Side-chain requirements of a minibinder against a Flavobacteriaceae lipocalin-like protein

A site rich in glycine and small residues poses a chemical problem: it offers few large side chains to grip, and its exposed backbone must trade water for any new partner. Such loops, flanked by aromatic strand residues, formed the site on this lipocalin-like domain-containing protein from Flavobacteriaceae. All structures and binding outcomes here were computed, and none was measured.

Target sequence: MKNYLRPFLLVIVFVSCSNNDDDIDNQLVGSWNWLESSGGIAGSTTTPTSTGNTISVVISTNSLKQFTNGNLTFETNYTIEVRKSEIFGGQREMIIYENGFKQSFERKGNKLILYGECNDCFQSEYEKG

Starting binder sequence: SERERRIARVKAELRELARRMKETVRRYVEAGGSPEARREARRELRRLLRELEGLADEVSELNSQNLAENYQEIKNLLEEYLEEVQ

The two are predicted to dock like this:
Amino acid sequence: MKNYLRPFLLVIVFVSCSNNDDDIDNQLVGSWNWLESSGGIAGSTTTPTSTGNTISVVISTNSLKQFTNGNLTFETNYTIEVRKSEIFGGQREMIIYENGFKQSFERKGNKLILYGECNDCFQSEYEKG
Amino acid sequence: SERERRIARVKAELRELARRMKETVRRYVEAGGSPEARREARRELRRLLRELEGLADEVSELNSQNLAENYQEIKNLLEEYLEEVQ
């Protein structure tokens, strides 16, 4: 099989969150299963079904691991910083990766949405694992 | 910088390829997928894929994540559409 470029170079995952009141809610930490990505120049939408890939991401307090079809395919440290968002038009918390890439994010119940902070970037939606 | 100018130029080429791809698909659908429309779509999509692949070395050299992701998105779409019209 030829080398397959990973369709998504940026992912976030959640490591289990306690279900009691003693834990401070962290919107990112946990295990997350990829549901879909959309955007880019072509405006396409991709999913596990359309790509044949299963992606999960495990996010710790300051690091992130991506698994594609059960194999670790990407790992990075990250920080959270407040920066001006091109997507939302104001100051917003962002994930800053070691390579300088930035993503804003939004937690909606058991879903996490990541927004690449550049023109023609992608947004990716995940579900709590 | 020169790198930023090259990235912008290749991204503009990717935008034009995507526009032509979408126009080709629209024409095919509007023609009801007739045998003639199928042949025309196949020819144009193959041409677009060749043009895209001609950018592969420059995309790799520039080492821009956004550029690489967009290149791959367009490539995947072209290949998917070609499968439909072959």

The 86-residue binder used its first and third helices to meet the target loops around Ile41 and Asp120. Each trial edited the baseline, the best design up to that point, and was compared with it.

Trial 1. The edit p.Arg15Phe replaced a first-helix arginine that lay against target Ile41 and formed a salt bridge with Asp120. The variant was predicted to bind worse. No reliable pose emerged, but phenylalanine cannot pair with a carboxylate, so losing the charge was a plausible cause.

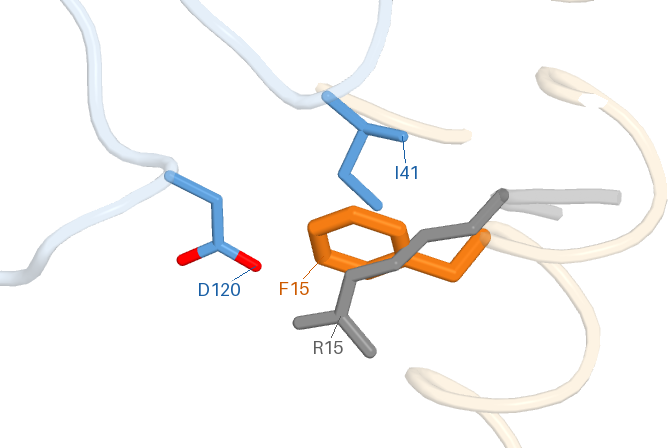
Edit p.Arg15Phe near Ile41 and Asp120; in all close-ups the old side chain is gray, the new one orange and target residues blue. The close-ups each come from a single predicted structure, whose polar contacts are dashed; the text counts only contacts that most of the models share.

Trial 2. One turn earlier, p.Lys11Arg changed a lysine that hydrogen-bonded to the target's Asn119 backbone and rested on Asp120 in a salt bridge. Computed binding went down, and the binder could not be placed with confidence. Since the charge was preserved, the broader guanidinium group may have fitted poorly.

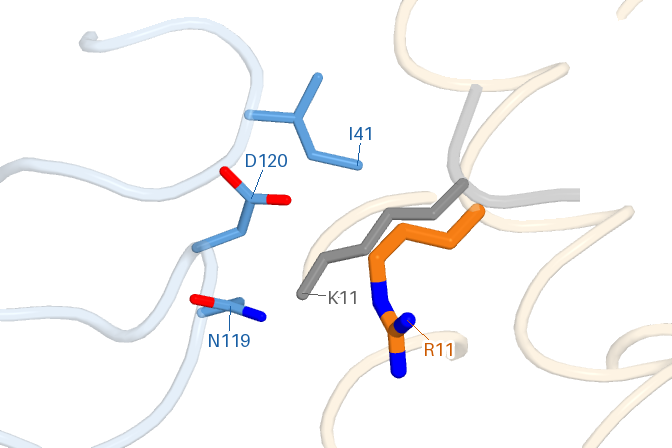
Edit p.Lys11Arg with target Ile41, Asn119 and Asp120.

Trial 3. In p.Arg15Glu + p.Asn66Tyr, the arginine at target Ile41 and Asp120 changed together with a third-helix asparagine that touched Cys118 and hydrogen-bonded to the Asp120 backbone. The calculation disfavored the pair and gave no dependable pose. Charge repulsion from Asp120 or crowding by tyrosine could have been responsible.

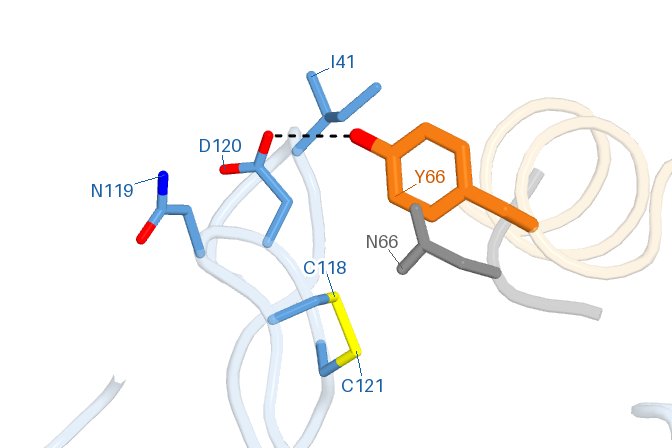
Edit p.Asn66Tyr with target Ile41, Cys118, Asn119, Asp120 and Cys121.

Trial 4. Binder Leu14, in contact with target Ile41, underwent p.Leu14Pro. The predicted effect was negative, with the pose left uncertain. Proline lacks a backbone amide hydrogen and may have distorted the first helix while removing a hydrophobic contact.

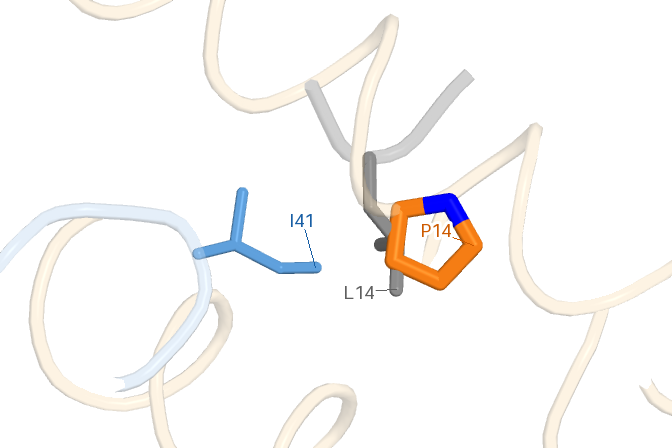
Edit p.Leu14Pro beside target Ile41.

Trial 5. The edit p.Leu14Gln put a polar residue in place of the same leucine against target Ile41. The modelled interaction got weaker, again without a trustworthy pose. Glutamine suits helices, so both results suggested a need for a nonpolar side chain here.

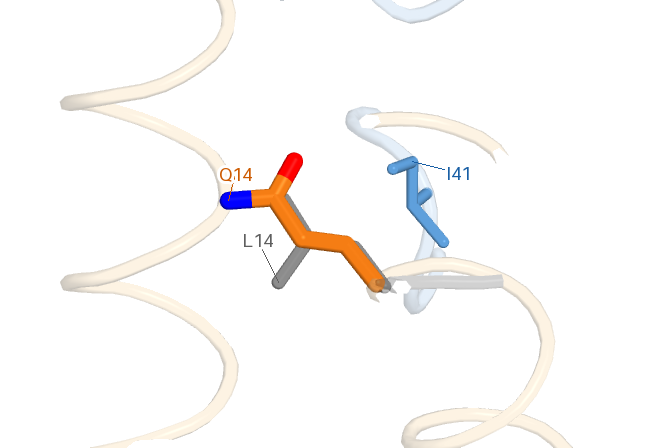
Edit p.Leu14Gln beside target Ile41, with the variant laid onto the earlier design's pose.

Trial 6. With p.Asn70Gln, a third-helix amide that touched target Ile41 and hydrogen-bonded to the backbones of Ile41 and Asp120 grew by one methylene. This design was predicted to bind worse. Its placement was unresolved, but a bridge between loops plausibly depended on exact length.

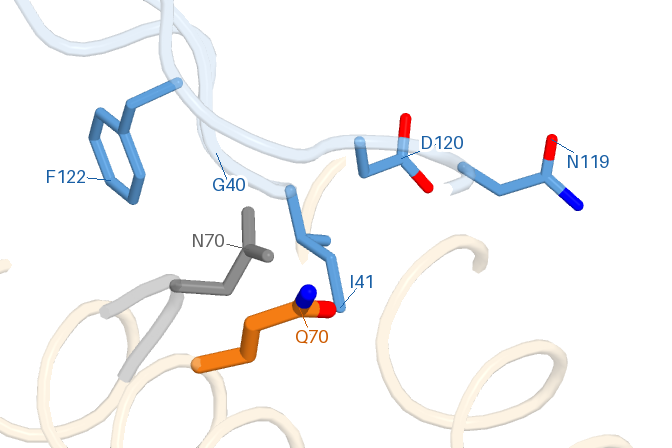
Edit p.Asn70Gln with target Gly40, Ile41, Asn119, Asp120 and Phe122.

Trial 7. The edit p.Gln65Asn shortened a third-helix residue that only grazed target Leu9, Leu10, Asn99 and Phe101. Computed binding went up. Asn65 hydrogen-bonded to Asn99 and settled against Phe101, although binder Glu73 lost its packing with Ser44. The shorter amide apparently fitted this polar and aromatic patch, and the variant became the baseline.

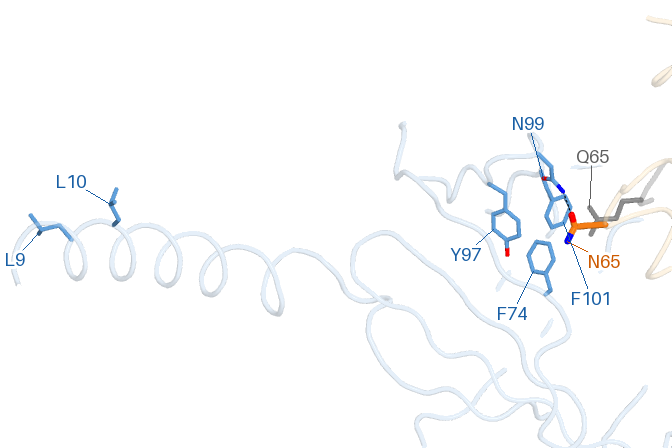
Edit p.Gln65Asn with target Leu9, Leu10, Phe74, Tyr97, Asn99 and Phe101.

Trial 8. Next, p.Asn70Asp charged the residue that bridged the target's Ile41 and Asp120 backbones and now also touched Phe122. The calculation strongly disfavored it, and no credible pose was found. Aspartate retains asparagine's size but cannot donate side-chain hydrogen bonds, and its charge near Asp120 probably added a penalty.

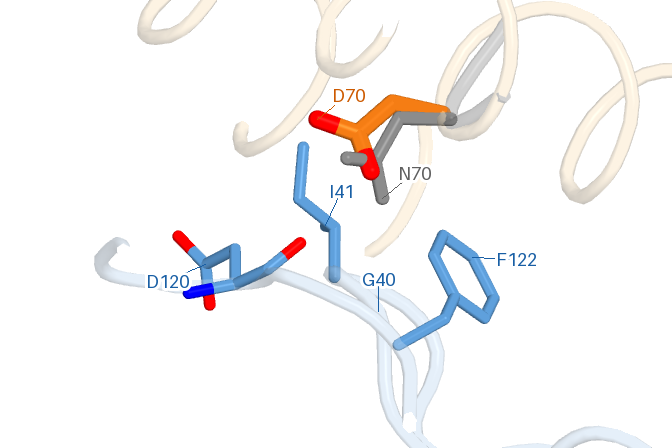
Edit p.Asn70Asp with target Gly40, Ile41, Asp120 and Phe122, the variant laid onto the earlier design's pose.

Trial 9. The edit p.Glu73Gln neutralized a third-helix glutamate that hydrogen-bonded to the target's Ala42 and Ser44 backbones and the Ser44 side chain, while touching Ala42 and Phe122. Computed binding was essentially unchanged, and the baseline stayed. Gln73 kept the backbone bonds and Phe122 contact and reached the Gly39 backbone, suggesting that hydrogen bonding mattered more than charge.

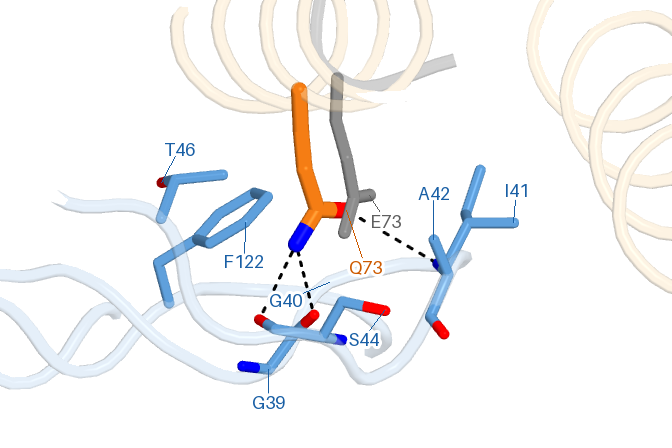
Edit p.Glu73Gln with target Gly39 to Ala42, Ser44, Thr46 and Phe122.

Trial 10. In p.Glu73Ile, the same glutamate, bonded to target Ala42 and Ser44, became nonpolar. The modelled interaction got much weaker. Ile73 retained only Phe122, and the binder shifted: its Ile74 met target Ile41, but Lys11 lost the Asn119 bond and Asn65 left Asn99 and Phe101. The loop backbone evidently needed a polar partner.

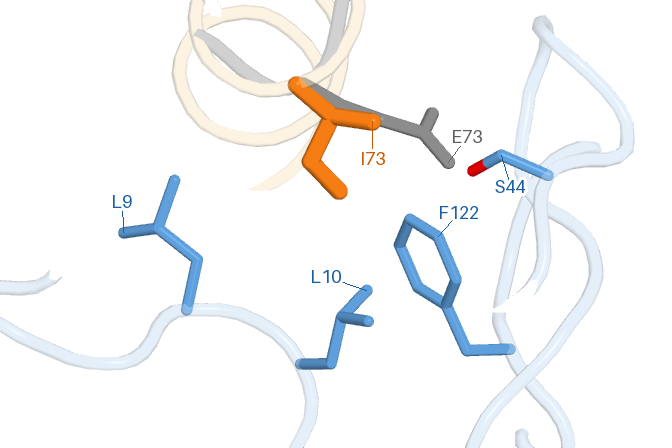
Edit p.Glu73Ile with target Leu9, Leu10, Ser44 and Phe122, the old binder laid onto the new pose.

Trial 11. The edit p.Asn65Tyr enlarged the residue engaging target Asn99 and Phe101. Its predicted effect was negative. Tyrosine lay against target Phe74, Tyr97 and Phe101 and hydrogen-bonded to target Gln66, but the Asn99 bond disappeared, as did that between binder Lys11 and target Asn119. Extra aromatic contact seemingly did not compensate.

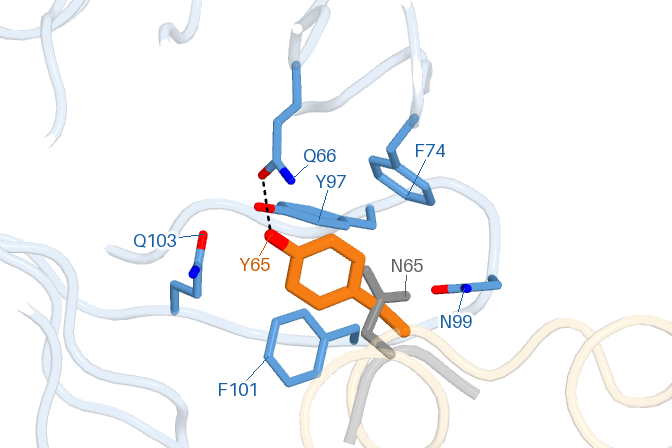
Edit p.Asn65Tyr with target Gln66, Phe74, Tyr97, Asn99, Phe101 and Gln103.

Trial 12. On the first helix, p.Lys22Ser truncated a lysine that touched target Ala42 and hydrogen-bonded to its backbone. The variant was predicted to bind worse. Serine, probably too short, made no lasting contact. The pose moved, drawing binder Glu73 against target Gly40 and Ser44 and separating binder Asn70 from Phe122.

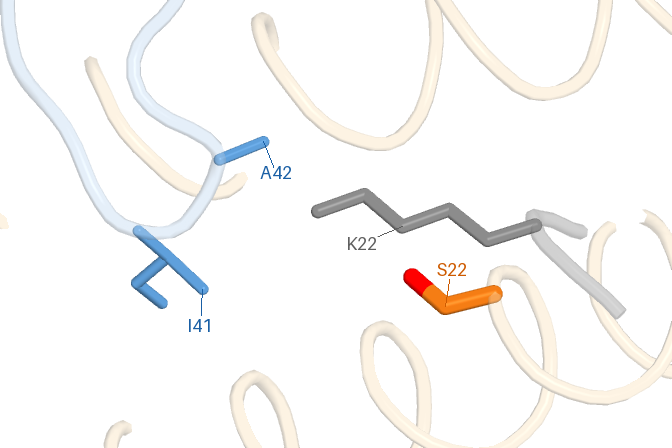
Edit p.Lys22Ser with target Ile41 and Ala42.

Trial 13. The pair p.Lys11Ser + p.Glu73Arg replaced the lysine at target Asn119 and Asp120 and the glutamate at Ala42, Ser44 and Phe122. Computed binding fell sharply, leaving no reliable pose. Serine lacks lysine's reach and arginine cannot readily accept hydrogen bonds, but their effects could not be separated.

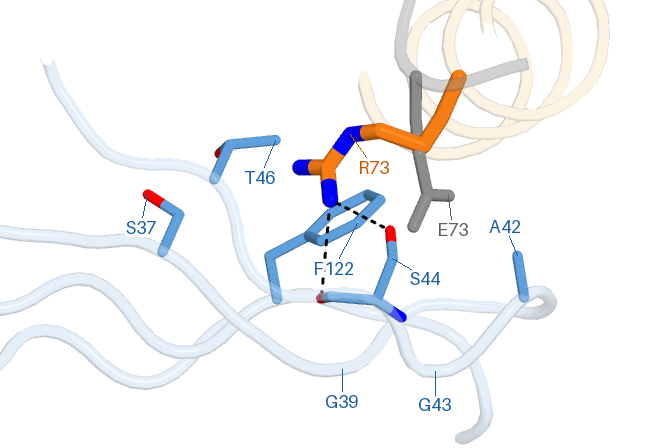
Edit p.Glu73Arg with target Ser37, Gly39, Ala42 to Ser44, Thr46 and Phe122.

Trial 14. The edit p.Asn76Ala trimmed a third-helix residue that merely brushed target Thr51. The calculation favored it, and it was carried forward. Ala76 rested against Thr51, while binder Glu73 gained a bond to the target's Gly43 backbone and binder Lys22 lost its bond to Ala42. A small, helix-favoring side chain may have allowed a closer fit.

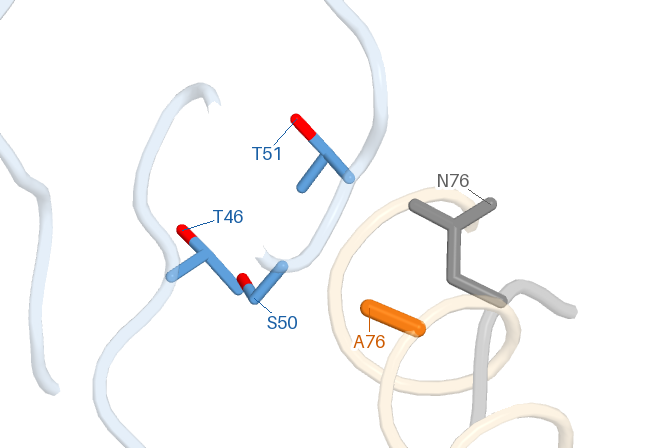
Edit p.Asn76Ala with target Thr46, Ser50 and Thr51.

Trial 15. In p.Tyr28Phe + p.Asn65Gln, a first-helix tyrosine without steady target contacts changed alongside the asparagine that bonded to target Asn99 and now touched Phe74, Tyr97 and Phe101. The predicted effect was strongly negative. Phe28 stayed uninvolved and Gln65 kept only Phe101, although binder Leu14 regained contact with target Ile41. The losses pointed to position 65 without isolating it.

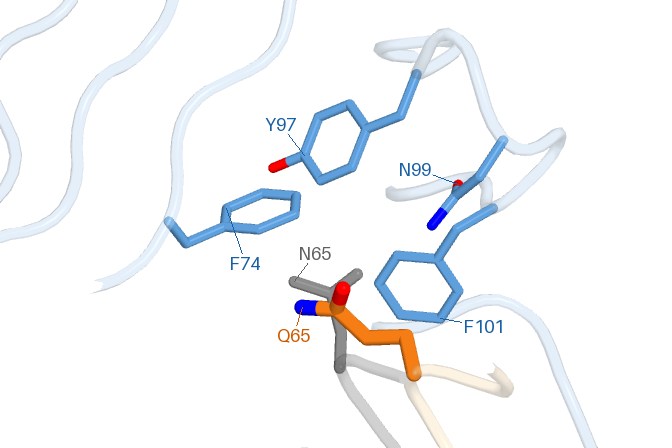
Edit p.Asn65Gln with target Phe74, Tyr97, Asn99 and Phe101.

Trial 16. The edits p.Arg15Lys + p.Ala18Val changed the arginine at target Ile41 and Asp120 and a first-helix alanine that scarcely reached Ile41. The modelled interaction got stronger, making this the baseline. Lys15 preserved arginine's contacts, including the salt bridge, and Val18 covered Ile41 and Ala42, while binder Glu73 lost a bond to the Ile41 backbone. Added hydrophobic contact was a plausible cause, but neither edit was tested alone.

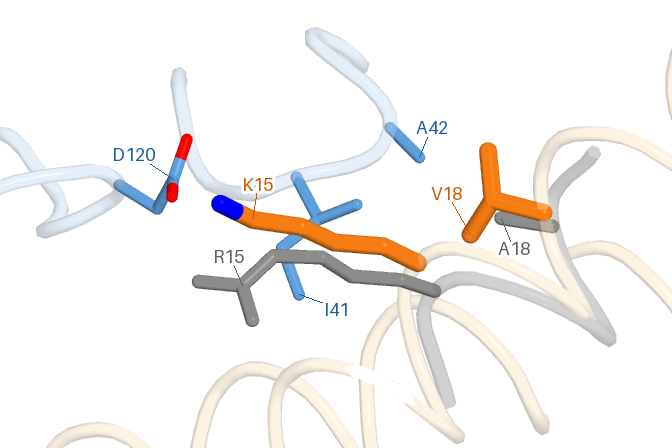
Edits p.Arg15Lys + p.Ala18Val with target Ile41, Ala42 and Asp120.

Trial 17. Here p.Asn65Gln alone lengthened the amide at target Phe74, Tyr97, Asn99 and Phe101. The design was predicted to bind far worse. Gln65 held Asn99 and Phe101 but lost the other rings, the pose shifted, and binder Asn66 left target Cys121. An Asn99 bond thus seemed insufficient without asparagine's compact fit.

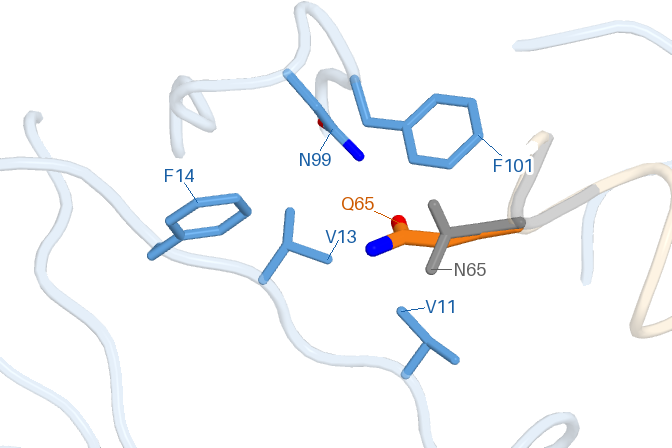
Edit p.Asn65Gln with target Val11, Val13, Phe14, Asn99 and Phe101, the old binder laid onto the new pose.

Trial 18. The edit p.Gln72Met altered a third-helix residue with no persistent target contact. The calculation showed no clear preference, so the baseline was retained. Met72 reached target Trp34, Thr51 and Ile55, and binder Glu73 recovered its bond to the Ile41 backbone. Why these contacts brought no predicted gain was unclear.

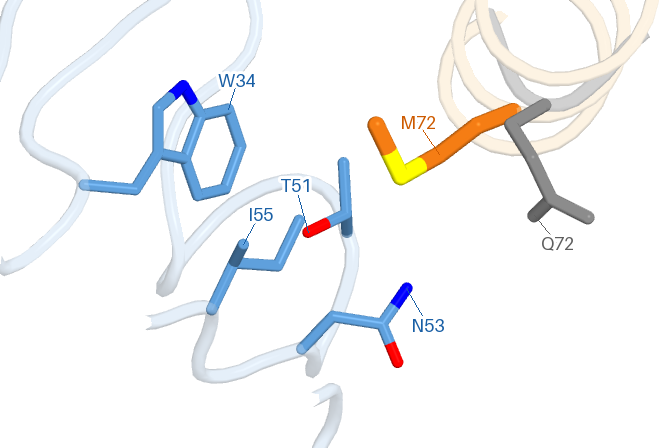
Edit p.Gln72Met with target Trp34, Thr51, Asn53 and Ile55.

Trial 19. On this later baseline, p.Asn70Gln again extended the residue bridging the target's Ile41 and Asp120 backbones beside Phe122. Computed binding dropped steeply. Gln70 kept those contacts and added Gly40, but binder Lys11 lost its packing and salt bridge with Asp120, and binder Asn66 exchanged Cys118 for Phe101. The longer bridge probably unsettled its neighbors.

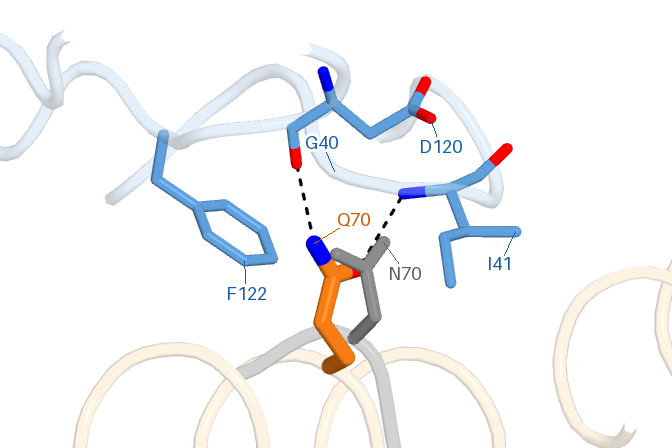
Edit p.Asn70Gln with target Gly40, Ile41, Asp120 and Phe122.

The best design came from trial 16 and carried p.Arg15Lys + p.Ala18Val + p.Gln65Asn + p.Asn76Ala. It was predicted to bind far better than the starting design, with a confidently modelled interface.

Final binder sequence: SERERRIARVKAELKELVRRMKETVRRYVEAGGSPEARREARRELRRLLRELEGLADEVSELNSNNLAENYQEIKALLEEYLEEVQ

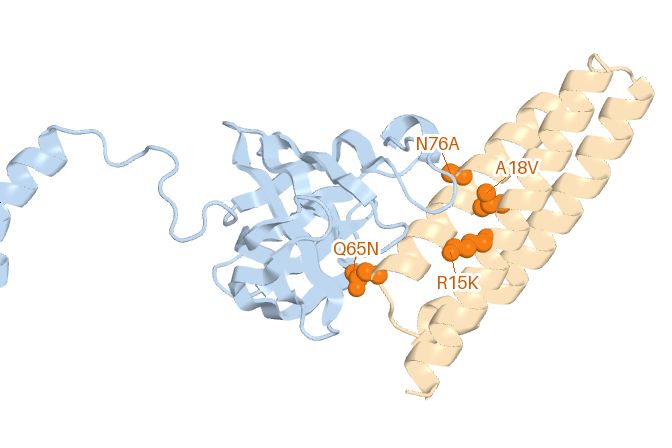
The final complex, with the target pale blue, the binder pale orange and side chains differing from the start as orange spheres.

For this target, the predictions favored short, neutral amides on the binder's third helix: Asn70 bridging the target's Ile41 and Asp120 backbones, and Asn65 meeting Asn99 amid Phe74, Tyr97 and Phe101. Binder Asn66, never edited alone, also engaged Cys118, Asp120 and Cys121. Position 73 suited glutamate or glutamine for bonding to the target's Ala42 and Ser44, and alanine was preferred to asparagine at 76.

On the first helix, the predictions favored positive charge toward target Asp120, with lysine at 11 and lysine or arginine at 15, and a long lysine at 22 reaching Ala42. Nonpolar residues suited the surroundings of target Ile41: leucine at 14 and, in combination with Lys15, valine at 18. They disfavored longer side chains at 65 and 70, negative charge at 70, arginine at 11, proline or glutamine at 14, serine at 22, and nonpolar replacements at 15 and 73.